# Substitutions in a minibinder against a Chloroflexota phosphoenolpyruvate–glycerone phosphotransferase

The binder covers a surface of phosphoenolpyruvate–glycerone phosphotransferase from Chloroflexota where a helix exposes leucine and methionine side chains, bordered by acidic residues and a polar loop. Every structure and every verdict on binding here comes from prediction, not measurement.

Target sequence: MISLLIVSHCHEIAEGVKELAAQMAQGELRIGAVGGIVDEMGKPILGTDATQILAALEELWTPDGVLILVDLGSAVLSTEMALELLPEEKRAGCLISNAPLVEGAVVAAVEASFGRSLVEVNRAAEEACQFPKVPREEM

Starting binder, 64 residues: QSAPVRIFLRVKNRAESDPSYKKNFYISKEELTSIIKLLIDHGASEEELREVTEIFEEIQELFQ

Here is the predicted structure of the unmutated complex.
């Protein structure tokens, strides 16, 4: 079974998305959440911490792989940095998704809990962006 | 070039070619500091750290 990692600039967003996805899963599923960073005063601020992402990837890693869901494009930067420092055999089992964060995490949790592969889960999650939330009249 | 440098260059090149890219991109100096610490802990050279820092500063100038 694959694991999921939620990465957001905001700690509370990452934890909330993890909780939502976990409730949609059809069984036990390993989901991690990483978000926020601390400033020089130790105050929590918005941002992504590549050290925390690396630690989470190591914790969540399985031979089946880890799908990584991200909020903004700069979260990709921190995640790619962490992946470069993961052992190569583990890094090959990690995939950063192009899915929208919330919708993608929900779809990914459902599909992963059914035992689908990393590639299948990611494909389903990325397809979530193709369905508008609000139907519009064409005319 | 090392992978960290290539990753930062990819961000810079996209920022130069797509004016709307900054709408989806947030990186602070605290995040850079976290990346630098991570790279130091994994044996990055002084040259690699300097290159990453210089590219970051160029990216921030593009977003000003």
């Amino acid at each position: 079974m694959i694991s999921l990692l939620i990465v957001s600039h905001c700690h509370e967003i990452a934890e909330g998305v993890k909780e939502l996805a976990a409730q949609m899963a059809q069984g036990e599923l390993r989901i991690g959440a990483v978000g926020g960073i601390v400033d020089e005063m130790g105050k929590p601020i918005l941002g992504t911490d590549a050290t925390q992402i690396l630690a989470a990837l190591e914790e969540l890693w399985t031979p089946d792989g880890v799908l990584i869901l991200v909020d903004l494009g700069s979260a990709v930067l921190s995640t790619e940095m962490a992946l470069e420092l993961l052992p190569e055999e583990k890094r090959a089992g990690c995939l950063i998704s192009n899915a929208p964060l919330v919708e993608g995490a929900v779809v990914a949790a459902v599909e992963a809990s059914f035992g689908r592969s990393l590639v299948e889960v990611n494909r389903a999650a990325e397809e979530a962006c193709q369905f508008p939330k609000v139907p519009r009249e064409e005319m | 070039q090392s992978a960290p440098v290539r990753i930062f260059l990819r961000v810079k090149n996209r920022a130069e070619s797509d004016p709307s890219y900054k709408k989806n991109f947030y990186i602070s100096k605290e995040e850079l500091t976290s990346i630098i610490k991570l790279l130091i802990d994994h044996g990055a050279s002084e040259e690699e750290l300097r290159e990453v820092t210089e590219i970051f500063e160029e990216i921030q100038e593009l977003f000003q």

Each step alters the baseline, the best design so far, and is compared with it. Residues belong to the binder unless assigned to the target.

## Step 1: R10L, F25V and S34L

Arg10 in helix 1 forms a salt bridge with target Glu80, loop residue Phe25 rests on target Ser74, and Ser34 in helix 3 hydrogen-bonds to target Asp49. The variant is predicted to bind far more weakly than the baseline. Val25 still meets target Ser74, but Leu10 has no lasting partner and Leu34 only lies against target Ile37 and Asp49. Losing the polar pairings with acidic residues is a plausible cause.

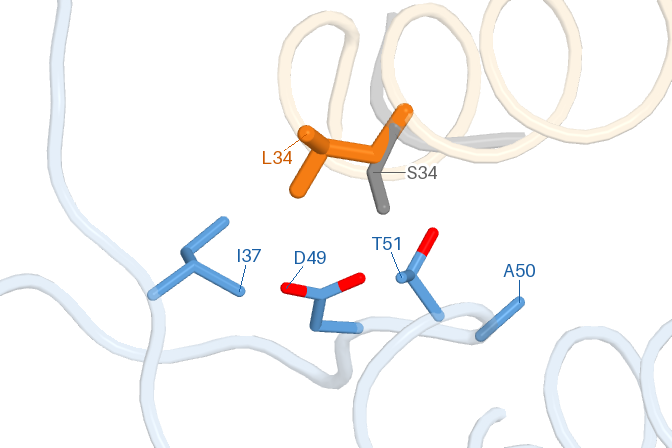
S34L, with the old side chain in gray, the new one in orange, and target Ile37, Asp49, Ala50 and Thr51 in blue. Only one of the repeated predictions is pictured each time, with dashes for its possible hydrogen bonds; the text counts only contacts that most of the models share.

## Step 2: A3P and N24Q

Ala3 in helix 1 touches target Glu84, and Asn24 in helix 2 shares a backbone hydrogen bond with target Gly73. The predicted interaction suffers. Pro3 keeps its contact and the Gln24 backbone bonds to target Gly73 and Ser74, so the contacts do not explain the decline.

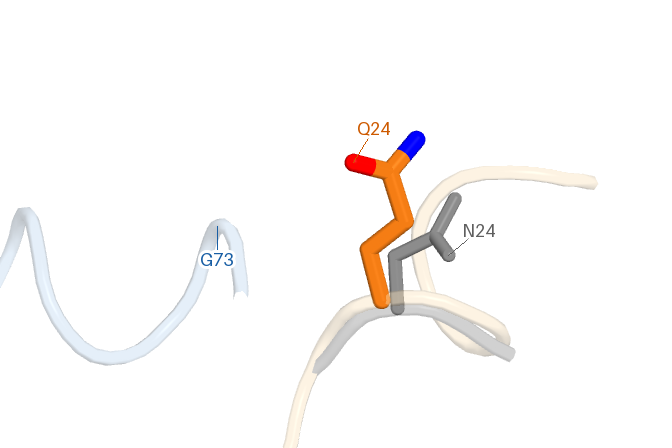
N24Q beside target Gly73.

## Step 3: Y26R, E30G and L38F

Loop residue Tyr26 makes backbone hydrogen bonds to target His9 and Ser74 and leans on target His9 and Leu72. In helix 3, Glu30 meets target Asp39 and Ile45, while Leu38 covers target Ala50, Thr51 and Leu85. Predicted affinity worsens sharply. Arg26 keeps only the bond to target Ser74, and Gly30 scarcely reaches the surface. Phe38 adds target Leu54 and Met81, but Ser34 loses its hydrogen bond and Ile35 shifts from target Met81 to Leu77. A bulky ring and a flexible glycine may unsettle helix 3.

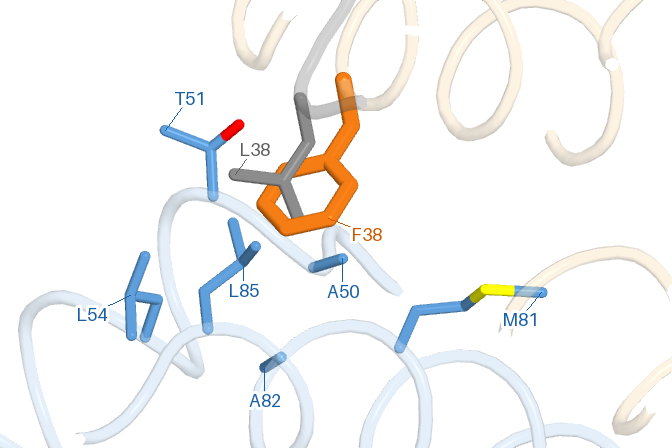
L38F among target Ala50, Thr51, Leu54, Met81 and Leu85.

## Step 4: E30I and E31Y

Glu30 lies against target Asp39 and Ile45, while Glu31 touches target Gly47 and hydrogen-bonds to the backbone and side chain of target Thr48. The variant is expected to bind much more weakly than the baseline. It cannot be placed reliably on the target. Tyrosine probably cannot reproduce the hydrogen bonds that the carboxylate accepts, although E30I may contribute.

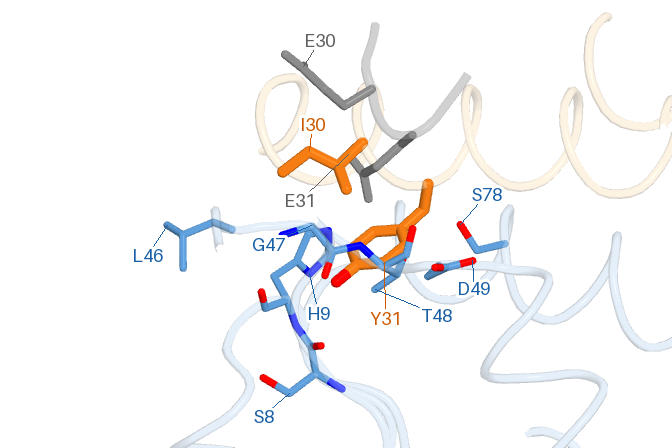
E31Y and E30I overlaid on the baseline pose, near target His9, Gly47, Thr48 and Asp49.

## Step 5: F25T and L38Q

Phe25 contacts target Ser74, and Leu38 sits among target Ala50, Thr51 and Leu85. The modelled interaction suffers greatly, and no dependable binding geometry emerges. Both substitutions make a hydrophobic side chain polar, which likely raises the cost of burying it.

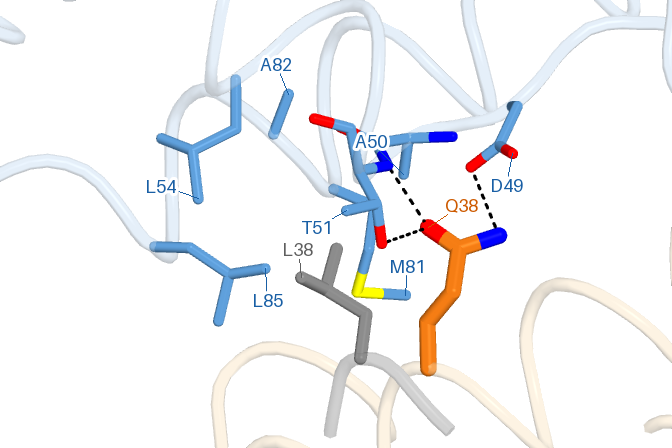
L38Q near target Ala50, Thr51, Leu54 and Leu85.

## Step 6: Y26R, T33N and E51K

Tyr26 engages target His9, Leu72 and Ser74, whereas Thr33 in helix 3 and Glu51 in helix 4 have no persistent partner on the target. Predicted affinity improves, and this variant becomes the baseline. Arg26 retains just the backbone bond to target Ser74, Asn33 and Lys51 stay unengaged, and Ser34 gains a bond to the backbone of target Ala50. Added positive charge may suit this acidic target, though no single substitution can be credited.

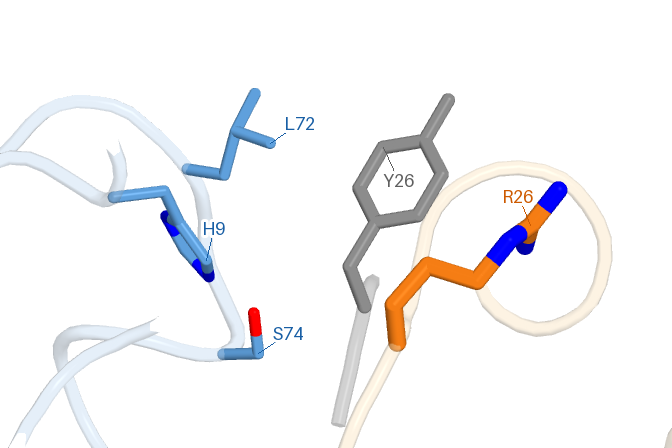
Y26R beside target His9, Leu72 and Ser74.

## Step 7: P4E, R26K and E30D

Pro4 in helix 1 rests on target Met81, the Arg26 backbone bonds to target Ser74, and Glu30 touches target Asp39 and Ile45. Binding is predicted to be far weaker than the baseline's. All three replacements keep the same partners, so the contacts offer no explanation. One possibility is that Glu4 brings an unwelcome charge to a hydrophobic patch with acidic neighbours.

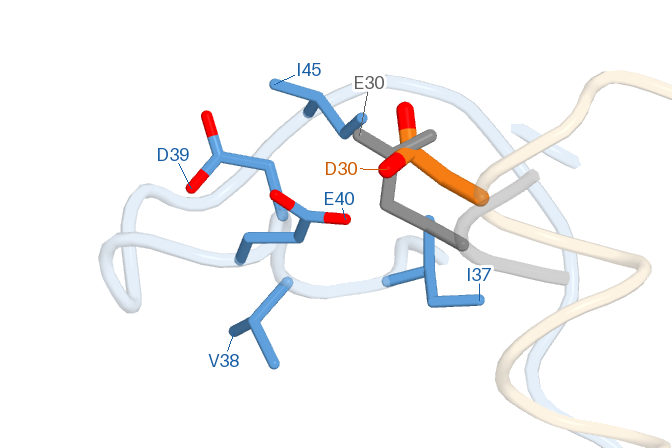
E30D near target Ile37, Asp39, Glu40 and Ile45.

## Step 8: I7K, F8E and R26N

In helix 1, Ile7 and Phe8 cover target Leu77 and Met81, with Ile7 also reaching target Glu80. Arg26 bonds through its backbone to target Ser74. The computed interaction suffers severely, leaving the binder's placement uncertain. Charges facing the target's hydrophobic patch are the likeliest cause, since they must shed water to sit there.

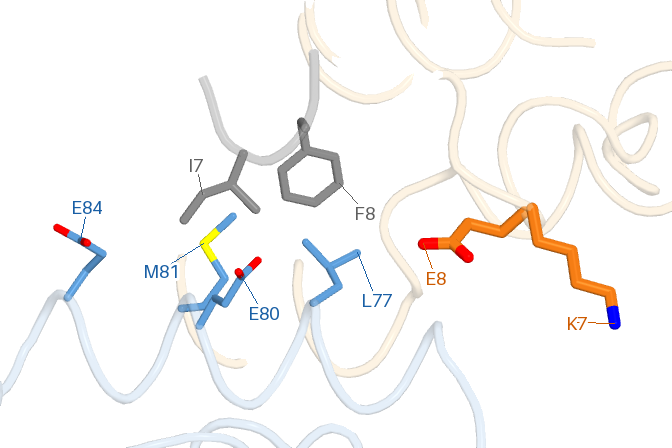
I7K and F8E overlaid on the baseline pose, with target Leu77, Glu80, Met81 and Glu84.

## Step 9: R10H, E31S and S34Q

Arg10 pairs with target Glu80, Glu31 bonds to target Thr48, and Ser34 bonds to target Asp49 and Ala50. Predicted affinity drops steeply, and the model settles on no trustworthy arrangement. Histidine and serine may be too short to preserve their predecessors' bonds, and glutamine too long.

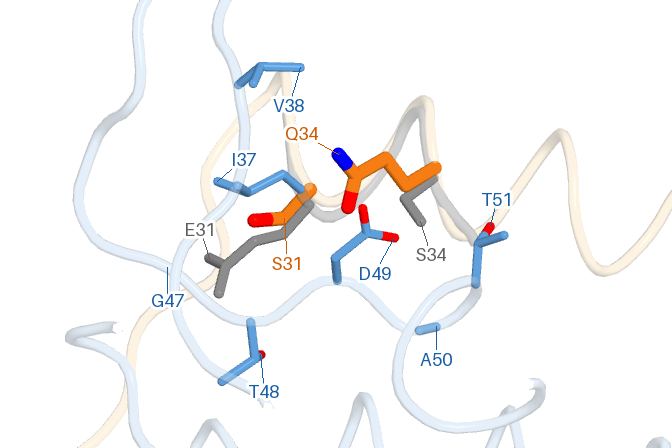
E31S and S34Q overlaid on the baseline pose, with target Gly47, Thr48, Asp49 and Ala50.

## Step 10: Y21F and N24Q

In this baseline, neither Tyr21 nor Asn24 of helix 2 holds a contact with the target. The variant is expected to bind on par with the baseline, which is retained. Phe21 remains uninvolved and Gln24 only grazes target Leu72 and Gly73, consistent with conservative changes at the edge of the interface.

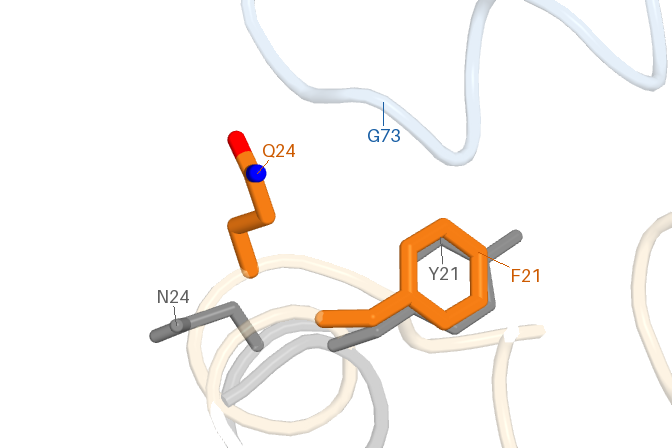
N24Q and Y21F, with target Gly73.

## Step 11: A3P and I40K

Ala3 touches target Glu84, while Ile40 in helix 3 has no regular target contact. The predicted interaction is essentially unaffected, and the baseline stands. Pro3 keeps its partner and Lys40 finds none. Ser34 loses its bond to the backbone of target Ala50, apparently at little net cost.

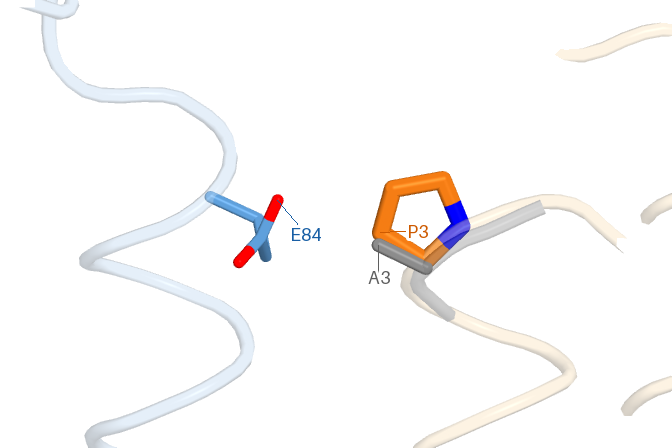
A3P beside target Glu84.

## Step 12: E31D, L39K and H42Y

Glu31 engages target Gly47 and Thr48. Farther along helix 3, Leu39 brushes target Leu85 and His42 lies against it. Computed affinity worsens greatly, with no reliable pose to inspect. Aspartate keeps the charge but may fall short of target Thr48, while lysine and tyrosine may fit poorly around target Leu85.

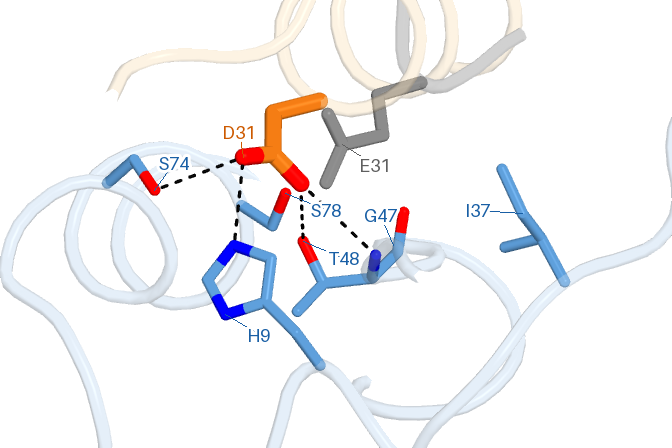
E31D near target His9, Gly47 and Thr48.

## Step 13: F25E and E31L

Phe25 now spans target Gly73, Ser74 and Leu77, and Glu31 bonds to target Thr48. Much weaker binding than the baseline's is predicted, and the new contacts cannot be assigned with confidence. The chemistry seems mismatched at both sites, with a charge replacing a packing ring and a hydrocarbon replacing a hydrogen-bond acceptor.

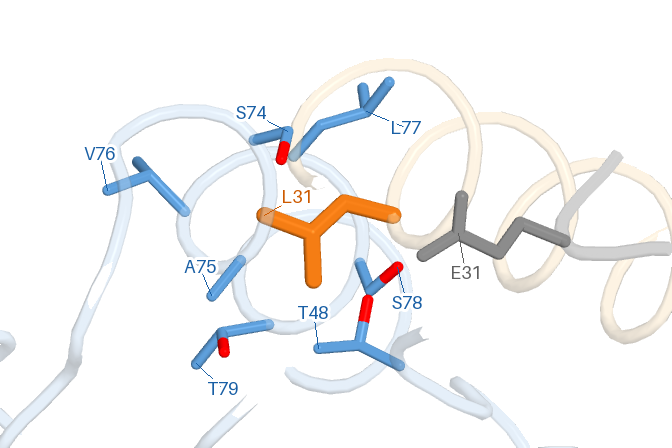
E31L overlaid on the baseline pose, near target Thr48, Ser74, Leu77 and Ser78.

## Step 14: P4M, I7H and I27W

Pro4 touches target Met81, Ile7 covers target Leu77, Glu80 and Met81, and loop residue Ile27 meets target Leu77. The modelled interaction suffers heavily, and the docking becomes uncertain. All three replacements are larger, so they may crowd the target helix, and histidine also adds polarity.

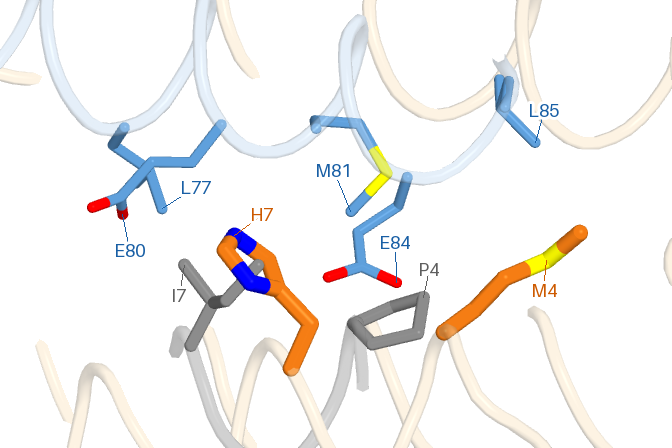
I7H and P4M facing target Leu77, Glu80, Met81 and Glu84.

## Step 15: F25H, H42R and I55L

Phe25 lies across target Gly73, Ser74 and Leu77, His42 touches target Leu85, and Ile55 in helix 4 is outside the interface. The variant is predicted to bind more weakly than the baseline. Arg42 keeps its contact, adding a salt bridge with target Glu58 and a bond to the backbone of target Leu85, and Asn24 gains a backbone bond to target Ser74. His25, however, retains only target Gly73. The lost packing may outweigh the polar gains.

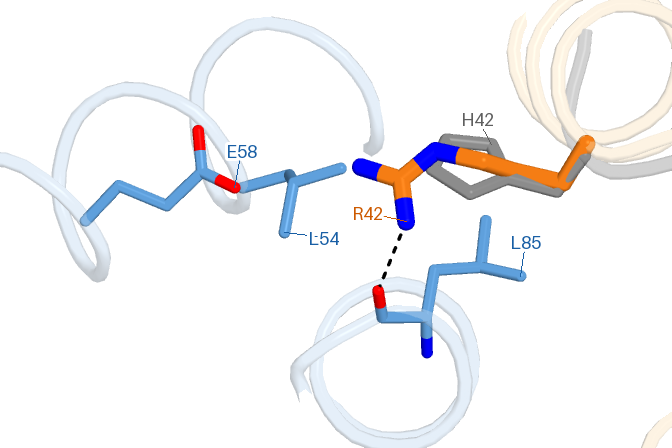
H42R with target Leu54, Glu58 and Leu85.

## Step 16: F8M and I40R

Phe8 rests on target Leu77 and Met81, and Ile40 has no stable target partner. The predicted interaction benefits, and both substitutions enter the baseline. Met8 keeps the same partners, Ile35 gains target Leu77, and Arg40 stays free of the target. Flexible methionine may allow closer packing, or arginine may complement the target's negative charge, although lysine at position 40 brings no evident gain in step 11.

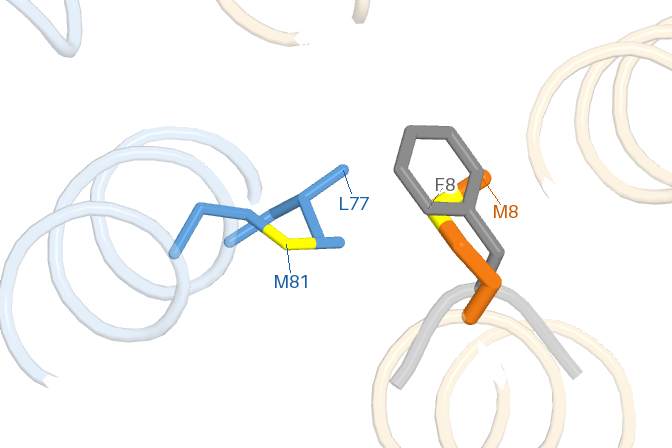
F8M against target Leu77 and Met81.

## Step 17: Y21F, N24Q and F63L

Asn24 now skims target Leu72, Gly73 and Ser74, while Tyr21 and Phe63, the latter in helix 4, make no sustained target contact. Predicted affinity improves, and all three substitutions are carried forward. None of the new residues holds on to the target, so the contacts do not explain the gain. Because Y21F with N24Q is neutral in step 10, F63L or the altered baseline may be acting indirectly.

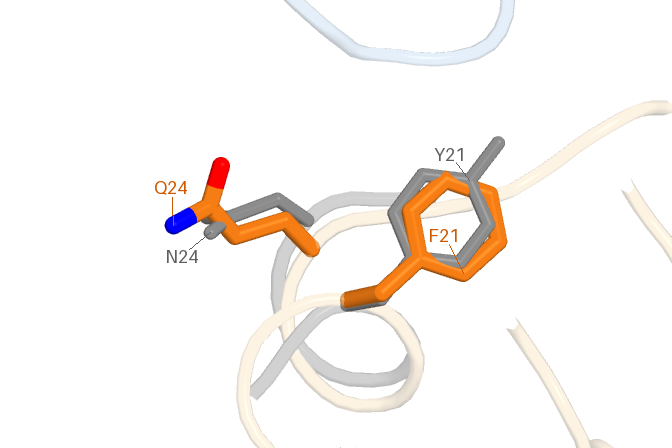
N24Q and Y21F, with no target residue near enough to be drawn.

## Step 18: R10K and E30M

Arg10 forms its salt bridge with target Glu80, and Glu30 meets target Asp39 and Ile45. Weaker binding than the baseline's is expected. Met30 keeps those partners and adds target Glu40, but Lys10 hardly reaches target Glu80. Arginine's length and broad guanidinium group may matter beyond its charge, though the effect of E30M cannot be separated.

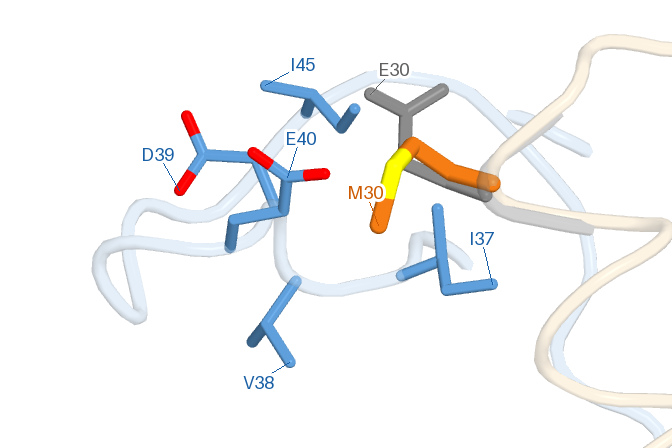
E30M beside target Asp39, Glu40 and Ile45.

## Step 19: A3P, S17T and S20N

Ala3 contacts target Glu84, while Ser17 in helix 1 and Ser20 in helix 2 lie off the interface. The computed interaction is about the same, and the baseline is kept. Pro3 preserves the contact and Thr17 and Asn20 add none. Proline is probably tolerated because it falls at the start of a helix.

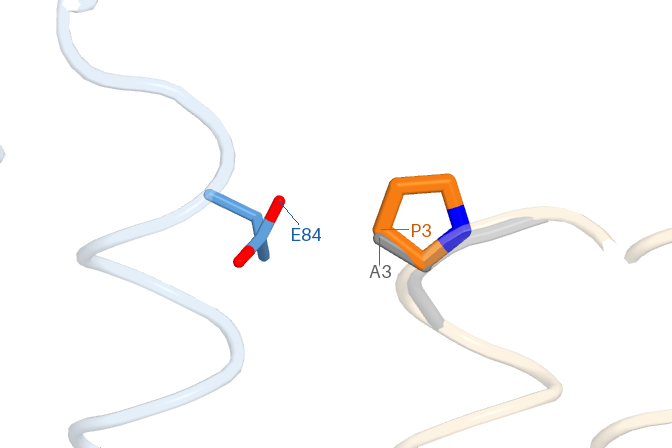
A3P next to target Glu84.

## The resulting design

The best design is that of step 17, carrying F8M, Y21F, N24Q, Y26R, T33N, I40R, E51K and F63L. It is predicted to bind far better than the starting binder, and its interface is modelled with confidence.

Final sequence: QSAPVRIMLRVKNRAESDPSFKKQFRISKEELNSIIKLLRDHGASEEELRKVTEIFEEIQELLQ

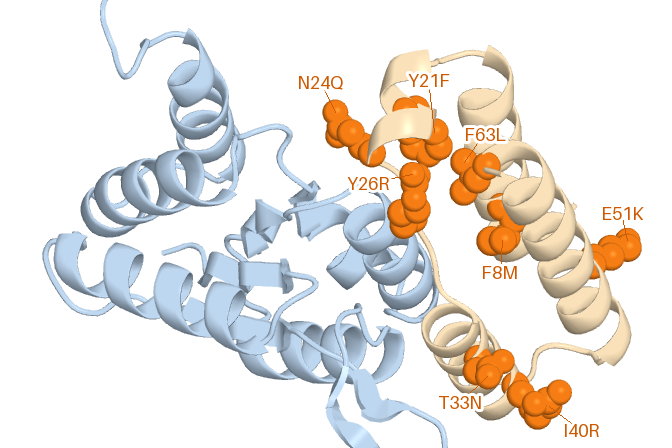
The final complex, with the target in pale blue, the binder in pale orange and side chains that differ from the start as orange spheres.

## What the target wants from a binder

The predictions favor hydrophobic cover for target Leu77 and Met81, supplied by Pro4, Ile7, Met8, Phe25, Ile27 and Ile35, with Leu38 and His42 extending it to target Leu85. Around this patch they favor polar side chains of particular reach: Arg10 for target Glu80, Glu31 for target Thr48, and the small Ser34 for target Asp49 and Ala50. Glu30 is best left against target Asp39 and Ile45, while position 26 bonds to target Ser74 through its backbone and accommodates arginine.

The predicted gains largely preserve this interface and mostly alter positions outside it, in two cases adding positive charge. The changes to avoid are charged, more polar or bulkier residues over the hydrophobic patch, and replacements of Arg10, Glu30, Glu31 or Ser34, even those that keep the charge. Since every step combines substitutions, each positional preference remains an inference.